The target is a WxL domain-containing protein from the Terrabacteria group of bacteria, and its sequence here may cover just one domain. The site spans several strands and their neighbouring loops, and the binder is a 121-residue nanobody, numbered sequentially along its chain rather than by an antibody scheme. All structures and binding changes here are computed, and none has been measured.

Target sequence: MALYWASNAAMATTAAPSPVTTGTAAKTLLQIATPSTRSIKVVEWGISFDGSTAAEPIRCELIQTDVAATVTAHVAAGVQPYDDPGAPASLMTLGTSATGYTSSSEGTITATRTGDLQLISPTTLYVKQWPLGREFRVPVSKFLRVRVTAAAAVNAYTYVVWEE

Starting nanobody: QVQLVESGGGLVQAGGSLRLSCAASGFIDDYDVMHWYRQAPGKEREWVAAILLSQNNIHYADSVKGRFTISRDNAKNTVYLQMNSLKPEDTAVYYCNVWKVGLTEPYERYWGQGTQVTVSS

Computed backbone of the complex, before any changes:
Amino acid sequence: MALYWASNAAMATTAAPSPVTTGTAAKTLLQIATPSTRSIKVVEWGISFDGSTAAEPIRCELIQTDVAATVTAHVAAGVQPYDDPGAPASLMTLGTSATGYTSSSEGTITATRTGDLQLISPTTLYVKQWPLGREFRVPVSKFLRVRVTAAAAVNAYTYVVWEE
Amino acid sequence: QVQLVESGGGLVQAGGSLRLSCAASGFIDDYDVMHWYRQAPGKEREWVAAILLSQNNIHYADSVKGRFTISRDNAKNTVYLQMNSLKPEDTAVYYCNVWKVGLTEPYERYWGQGTQVTVSS
Repeated sequence: MALYWASNAAMATTAAPSPVTTGTAAKTLLQIATPSTRSIKVVEWGISFDGSTAAEPIRCELIQTDVAATVTAHVAAGVQPYDDPGAPASLMTLGTSATGYTSSSEGTITATRTGDLQLISPTTLYVKQWPLGREFRVPVSKFLRVRVTAAAAVNAYTYVVWEE
Repeated sequence: QVQLVESGGGLVQAGGSLRLSCAASGFIDDYDVMHWYRQAPGKEREWVAAILLSQNNIHYADSVKGRFTISRDNAKNTVYLQMNSLKPEDTAVYYCNVWKVGLTEPYERYWGQGTQVTVSS
């Protein structure tokens, strides 16, 4: 079992990743798609914003959904081993309806499981680490999403660390 | 469907206190978010305070921190805004708002009709 991670940006080799606007509607910033052959444990997730003044807090969700958002696909370089650099490539499904970032459409969701739900000021950050053996688990053939709803747009970085 | 009724507004001298109430009719889930907003004459509506009911996750605008306190009475399905050390710039119509959890986007917001707060110098 190895840990893997992804963020809401491409893994560029020559530039820093840019944060992504929340917009003002519900928006999936990062999506991880489990294949039919592998479930995962979420070990940690985090989100931060570039707001400079206090405003209405942002509703931030770590959720499992039955339907994918339409996203910018991660490529293999964007989903990397976290604890063991020699680990095999992640088994998470890559694609515009699978593992990726920055949604253009949320899809029509009919079922959810909530892993975390928080109000977070646009001037700060949030990180959650689960205790060993009590991680949030995502079954096979599901979509784990970091989704936000902000009253005023700010830019965000987010990431998820999981075990395969 | 949710209906919200604010009460407790009035006229108060600077330095005084008021307690606003927002009584909800209809179902409020512990995952819903309750807000207070205010709108002064000639100004845009501004956010004042928020509470996520299930986690006691509370936030305030900088202009009211340390003076205002948001709270909930679980038994009465009511959210309060205790306003202390009131200033003339707190004069506004105060609105409560609930942000409902739903299966589909956008999540519904329900607004009350507002209660007037006037702070005299």

At the start, the nanobody's CDR2 loop lies against the target's Leu117, Gln118 and Leu119, while CDR3 reaches Arg59, Arg147 and Thr149. The framework meets a target loop running from Ala55 to Pro57.

## Variant 1: positions 52 and 105

With Leu52Ile and Glu105Pro, the nanobody is predicted to bind far worse. Its Leu52, in CDR2, rests on target Leu117, Gln118 and Leu119, and its Glu105, in CDR3, on target Ala26, but the variant has no reliable pose. Isoleucine branches closer to the backbone and proline restricts a loop, so either might disturb the fit.

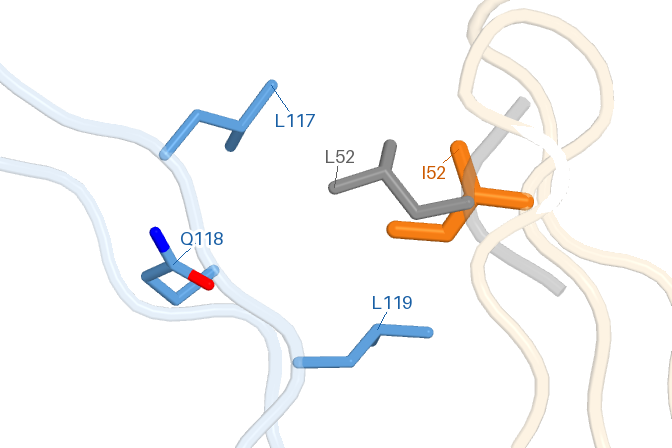
Leu52Ile beside target Leu117, Gln118 and Leu119, with the old side chain gray, the new one orange and target residues blue. Dashes in these pictures mark polar contacts in a single prediction; some don't hold up in repeat predictions, and the text doesn't count them.

## Variant 2: positions 101, 103 and 107

Val101Phe, Leu103Asn and Tyr107Val, all in CDR3, make the modelled interaction much stronger. Val101 touches target Arg59, whereas Phe101 also reaches Thr149, plausibly because a broad ring can cover both. Asn103, like the leucine, only grazes target Ile109. Val107 gives up the tyrosine's hydrogen bond to target Arg147 for light contact with Ala26 and Thr149. All three are carried forward.

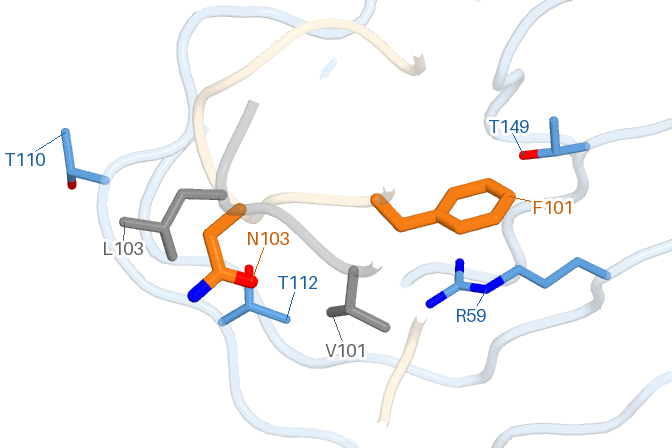
Leu103Asn and Val101Phe with target Arg59, Thr110, Thr112 and Thr149.

## Variant 3: positions 101 and 103

Phe101Val and Asn103Leu restore two starting residues, and predicted binding is reduced. Position 101 keeps target Arg59 but loses Thr149. New packing by the binder's Leu103, Thr104 and Val107, on target Thr112, Ile109 and Thr149 respectively, does not compensate. Phe101 and Asn103 stay, having shown their value as a pair.

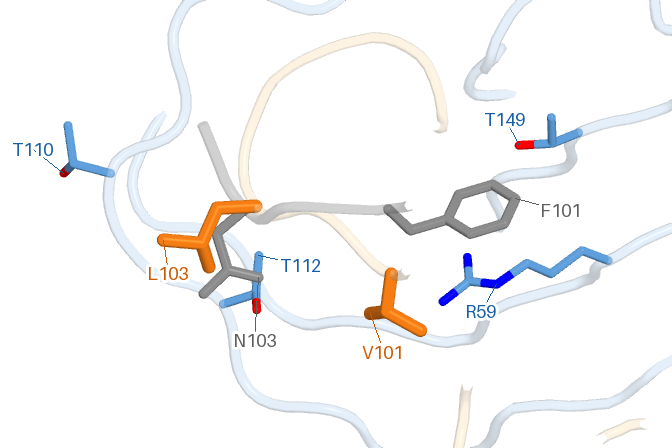
Asn103Leu and Phe101Val with target Arg59, Thr110, Thr112 and Thr149.

## Variant 4: positions 52 and 103

Combining Leu52Tyr with Asn103Ser weakens the modelled interaction sharply. No dependable pose remains. Tyrosine's length and hydroxyl may suit the target's Leu117 to Leu119 stretch poorly, though shortening Asn103 near target Ile109 could also matter.

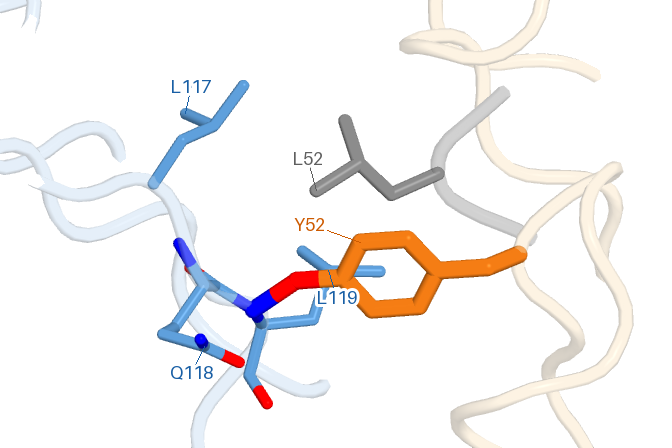
Leu52Tyr against target Leu117, Gln118 and Leu119.

## Variant 5: positions 55 and 101

The variant carrying Gln55Leu and Phe101Glu is predicted to bind much worse. Gln55, in CDR2, only brushes target Leu117, while Phe101 covers target Arg59 and Thr149. Glutamate could in principle pair with that arginine, but no trustworthy pose emerges, hinting that charge is a poor substitute for the ring.

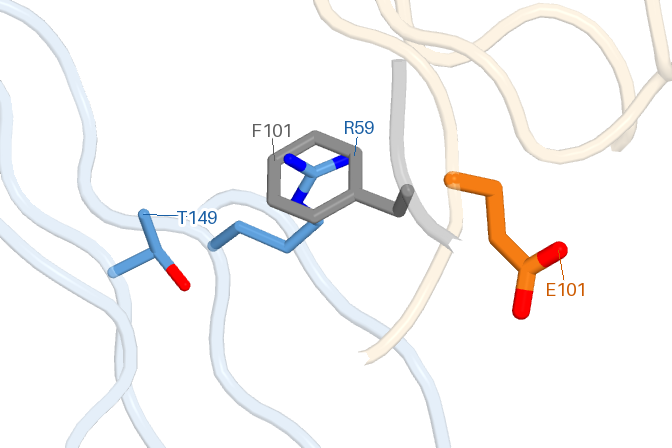
Phe101Glu near target Arg59 and Thr149.

## Variant 6: positions 35 and 101

His35Asn and Phe101Tyr bring a large drop in predicted binding. His35, in CDR1, lies against target Glu56 and hydrogen bonds to it, and a shorter asparagine may not reach. Tyrosine keeps the ring at 101 but adds a hydroxyl that needs room. With the pose now uncertain, neither can be singled out.

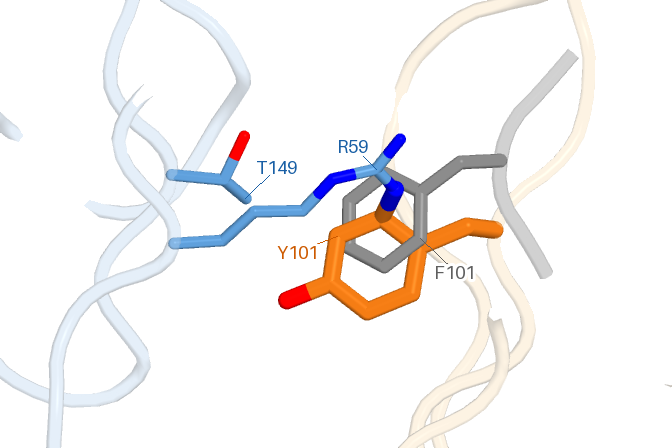
Phe101Tyr near target Arg59 and Thr149.

## Variant 7: positions 52 and 107

After Leu52Arg and Val107Leu, the modelled interaction gets far weaker. The nanobody has no convincing placement. Arginine brings a charge to the target's Leu117 and Leu119, where burying it would probably be costly, and leucine adds bulk where Val107 skims target Ala26 and Thr149.

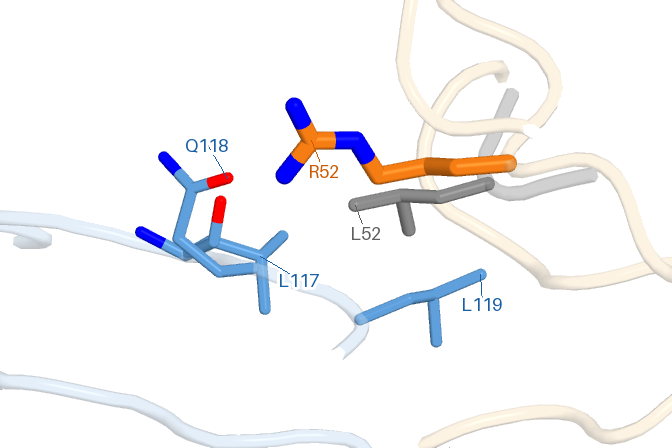
Leu52Arg, laid onto the earlier design's pose, with target Leu117, Gln118 and Leu119.

## Variant 8: positions 31 and 103

Tyr31Phe with Asn103Gly leaves predicted binding greatly reduced. Tyr31, in CDR1, leans on target Leu117 and hydrogen bonds to Arg59 through its own backbone, both of which phenylalanine could do. Glycine may loosen CDR3, but the old contacts do not explain why the pose becomes unreliable.

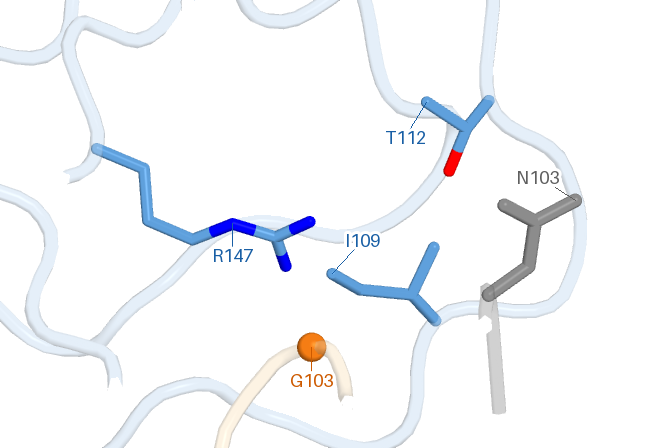
Asn103Gly, laid onto the earlier design's pose, with target Ile109, Thr112 and Arg147.

## Variant 9: positions 101 and 104

A nanobody with Phe101Leu and Thr104Ile is predicted to bind far worse. Leucine lacks the flat face that Phe101 offers target Arg59 and Thr149, and isoleucine replaces a polar residue at the edge of target Ile109. No credible pose is found. Since the smaller valine supports one at 101, losing the ring is probably not the whole explanation.

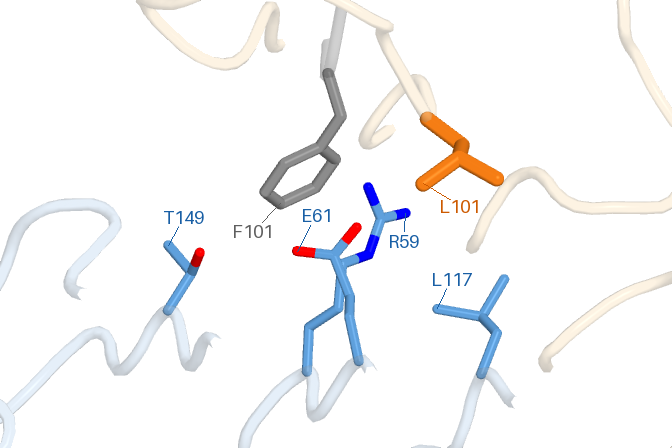
Phe101Leu among target Arg59, Glu61, Leu117 and Thr149.

## Variant 10: positions 31 and 104

Tyr31Val and Thr104Lys weaken the modelled interaction. Val31 retains both the backbone hydrogen bond to target Arg59 and the contact with Leu117. Lys104 loses the threonine's light touch on target Ile109, which seems a small change to account for the result. The best design so far remains variant 2.

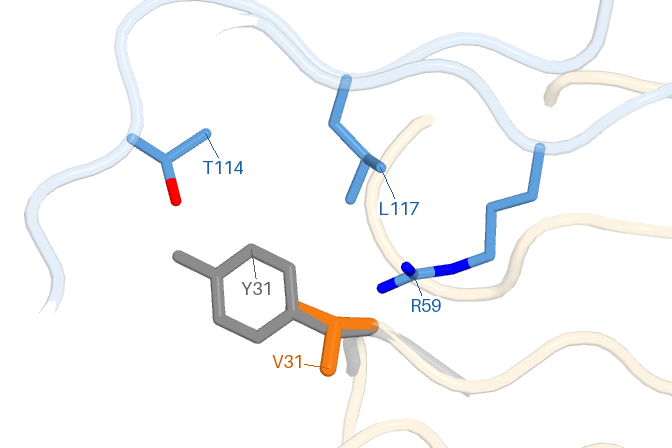
Tyr31Val with target Arg59, Thr114 and Leu117.

## Variant 11: positions 31 and 108

With Tyr31Thr and Glu108Tyr, predicted binding is improved. Thr31 makes the same contacts with target Arg59 and Leu117 as tyrosine, so these need no ring. Position 108, in CDR3, has no lasting contact with the target before or after. The contacts leave the gain unexplained, and both mutations are kept.

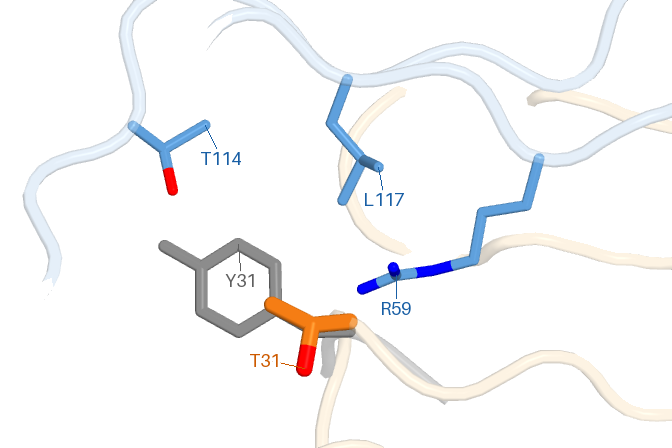
Tyr31Thr with target Arg59, Thr114 and Leu117.

## Variant 12: positions 52 and 54

Leu52Phe and Ser54Thr, both in CDR2, give a variant that is predicted to bind worse. Phe52 still sits on target Leu117, Gln118 and Leu119, while Thr54 loses the serine's faint contact with Leu117. A ring can therefore be accommodated at 52, though perhaps less snugly than leucine.

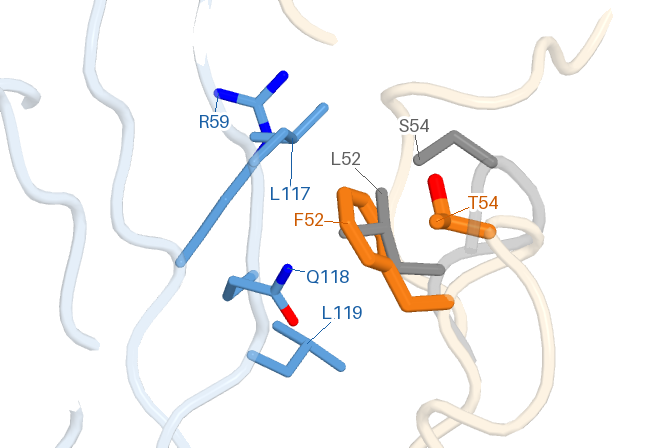
Leu52Phe and Ser54Thr with target Arg59, Leu117, Gln118 and Leu119.

## Variant 13: positions 57 and 109

Predicted binding under Asn57Tyr and Arg109Gly is far poorer. The binder's Asn57, in CDR2, hydrogen bonds to target Gln118 and touches Leu119, and its Arg109, in CDR3, hydrogen bonds to the backbone of target Thr24 and Ala150. Changing polar anchors in both loops may be why no settled pose survives.

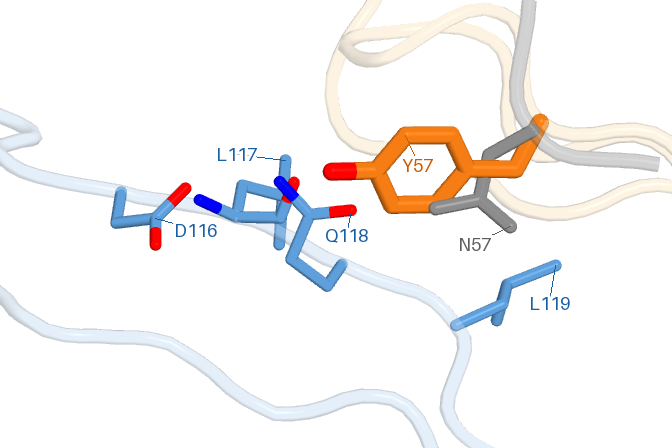
Asn57Tyr, laid onto the earlier design's pose, with target Asp116, Leu117, Gln118 and Leu119.

## Variant 14: positions 33, 57 and 103

Val33Gly, Asn57Lys and Asn103Ile together make the modelled interaction much weaker. Glycine removes the CDR1 side chain that fits against target Arg59 and Leu119. Lysine lacks the amide that bonds to target Gln118, and isoleucine changes the shape facing target Ile109. Any of these might explain the lack of a reliable pose.

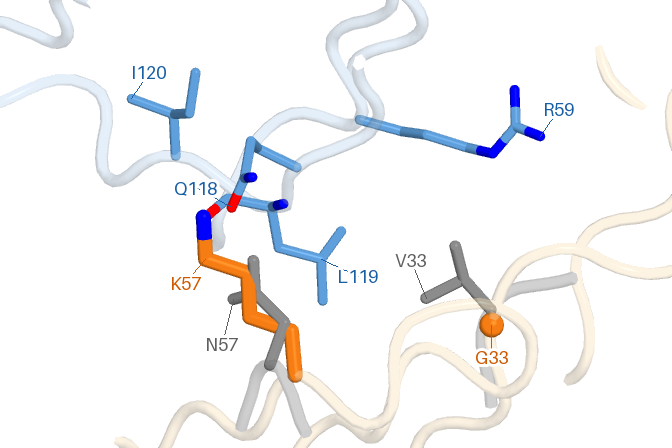
Asn57Lys and Val33Gly, laid onto the earlier design's pose, with target Arg59, Gln118, Leu119 and Ile120.

## Variant 15: positions 33 and 101

Pairing Val33Gln with Phe101Glu reduces predicted binding steeply. Both original residues present nonpolar surfaces to target Arg59, and both replacements are polar. As in variant 5, glutamate at 101 comes with an uncertain pose, suggesting that this arginine is better served by packing.

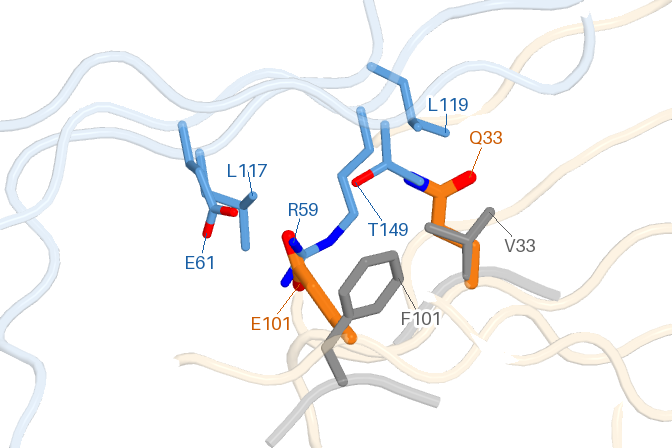
Phe101Glu and Val33Gln with target Arg59, Glu61, Leu117, Leu119 and Thr149.

## Variant 16: positions 104 and 106

Thr104Asp and Pro106Glu, both in CDR3, strengthen the modelled interaction. Position 104 trades light contact with target Thr108 and Ile109 for light contact with Ala26, Glu106, Gly107 and Arg147. The binder's position 106 still makes no steady contact.

The clearer changes are next door. The binder's Asn103 and Glu105 gain backbone-to-backbone hydrogen bonds with target Ile109 and Ala26 respectively, and Glu105 also bonds to the backbone of target Glu106. Removing proline may let the loop resettle, or aspartate may favor the nearby arginine. Both mutations are kept.

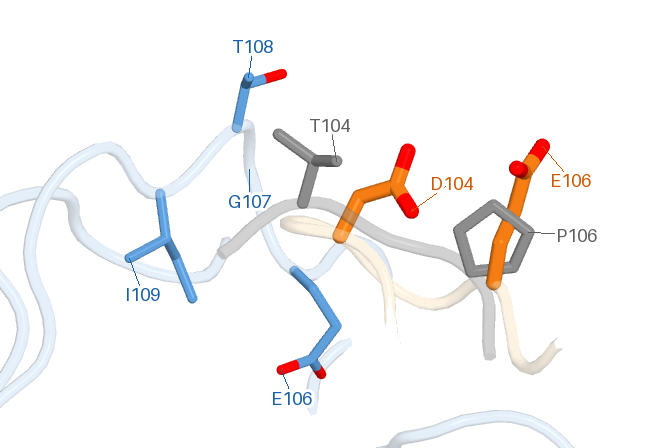
Thr104Asp and Pro106Glu beside target Glu106, Gly107, Thr108 and Ile109.

## What the target wants

The best design overall is variant 16, which has a confidently modelled interface and is predicted to bind far better than the start. It carries Tyr31Thr, Val101Phe, Leu103Asn, Thr104Asp, Pro106Glu, Tyr107Val and Glu108Tyr.

Final nanobody: QVQLVESGGGLVQAGGSLRLSCAASGFIDDTDVMHWYRQAPGKEREWVAAILLSQNNIHYADSVKGRFTISRDNAKNTVYLQMNSLKPEDTAVYYCNVWKFGNDEEVYRYWGQGTQVTVSS

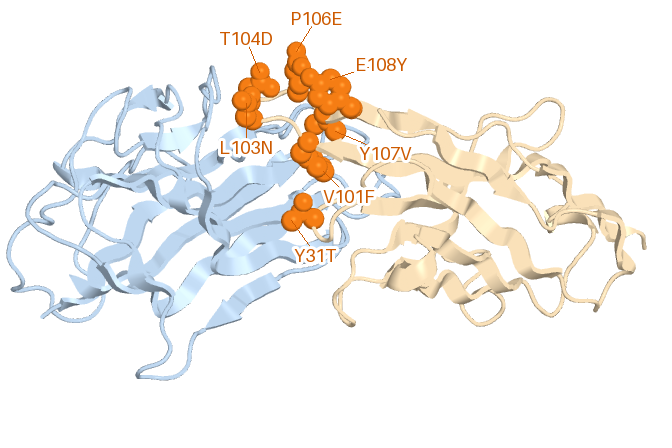
The whole final complex, with the target pale blue, the binder pale orange and side chains that differ from the start as orange spheres.

Along the target's Leu117 to Leu119 strand, the predictions favor compact nonpolar side chains at binder positions 33 and 52, with Asn57 and His59 supplying hydrogen bonds. Over target Arg59 and Thr149 they favor the ring of Phe101, flanked by Trp99 and a small Val107. Threonine suffices at 31, where the hydrogen bond comes from the backbone.

Around this core, the favored design holds the target's Ala55 to Pro57 loop with framework Tyr37 and Trp47. It reaches the backbone of other target loops through binder Asn103, Glu105 and Arg109, and has acidic residues at 104 and 106.

Mutations were always made in groups, so the warnings apply to combinations. The predictions disfavor those that replace Leu52 or Phe101, put glycine or a polar residue at 33, or remove the hydrogen-bonding side chains of His35, Asn57 or Arg109.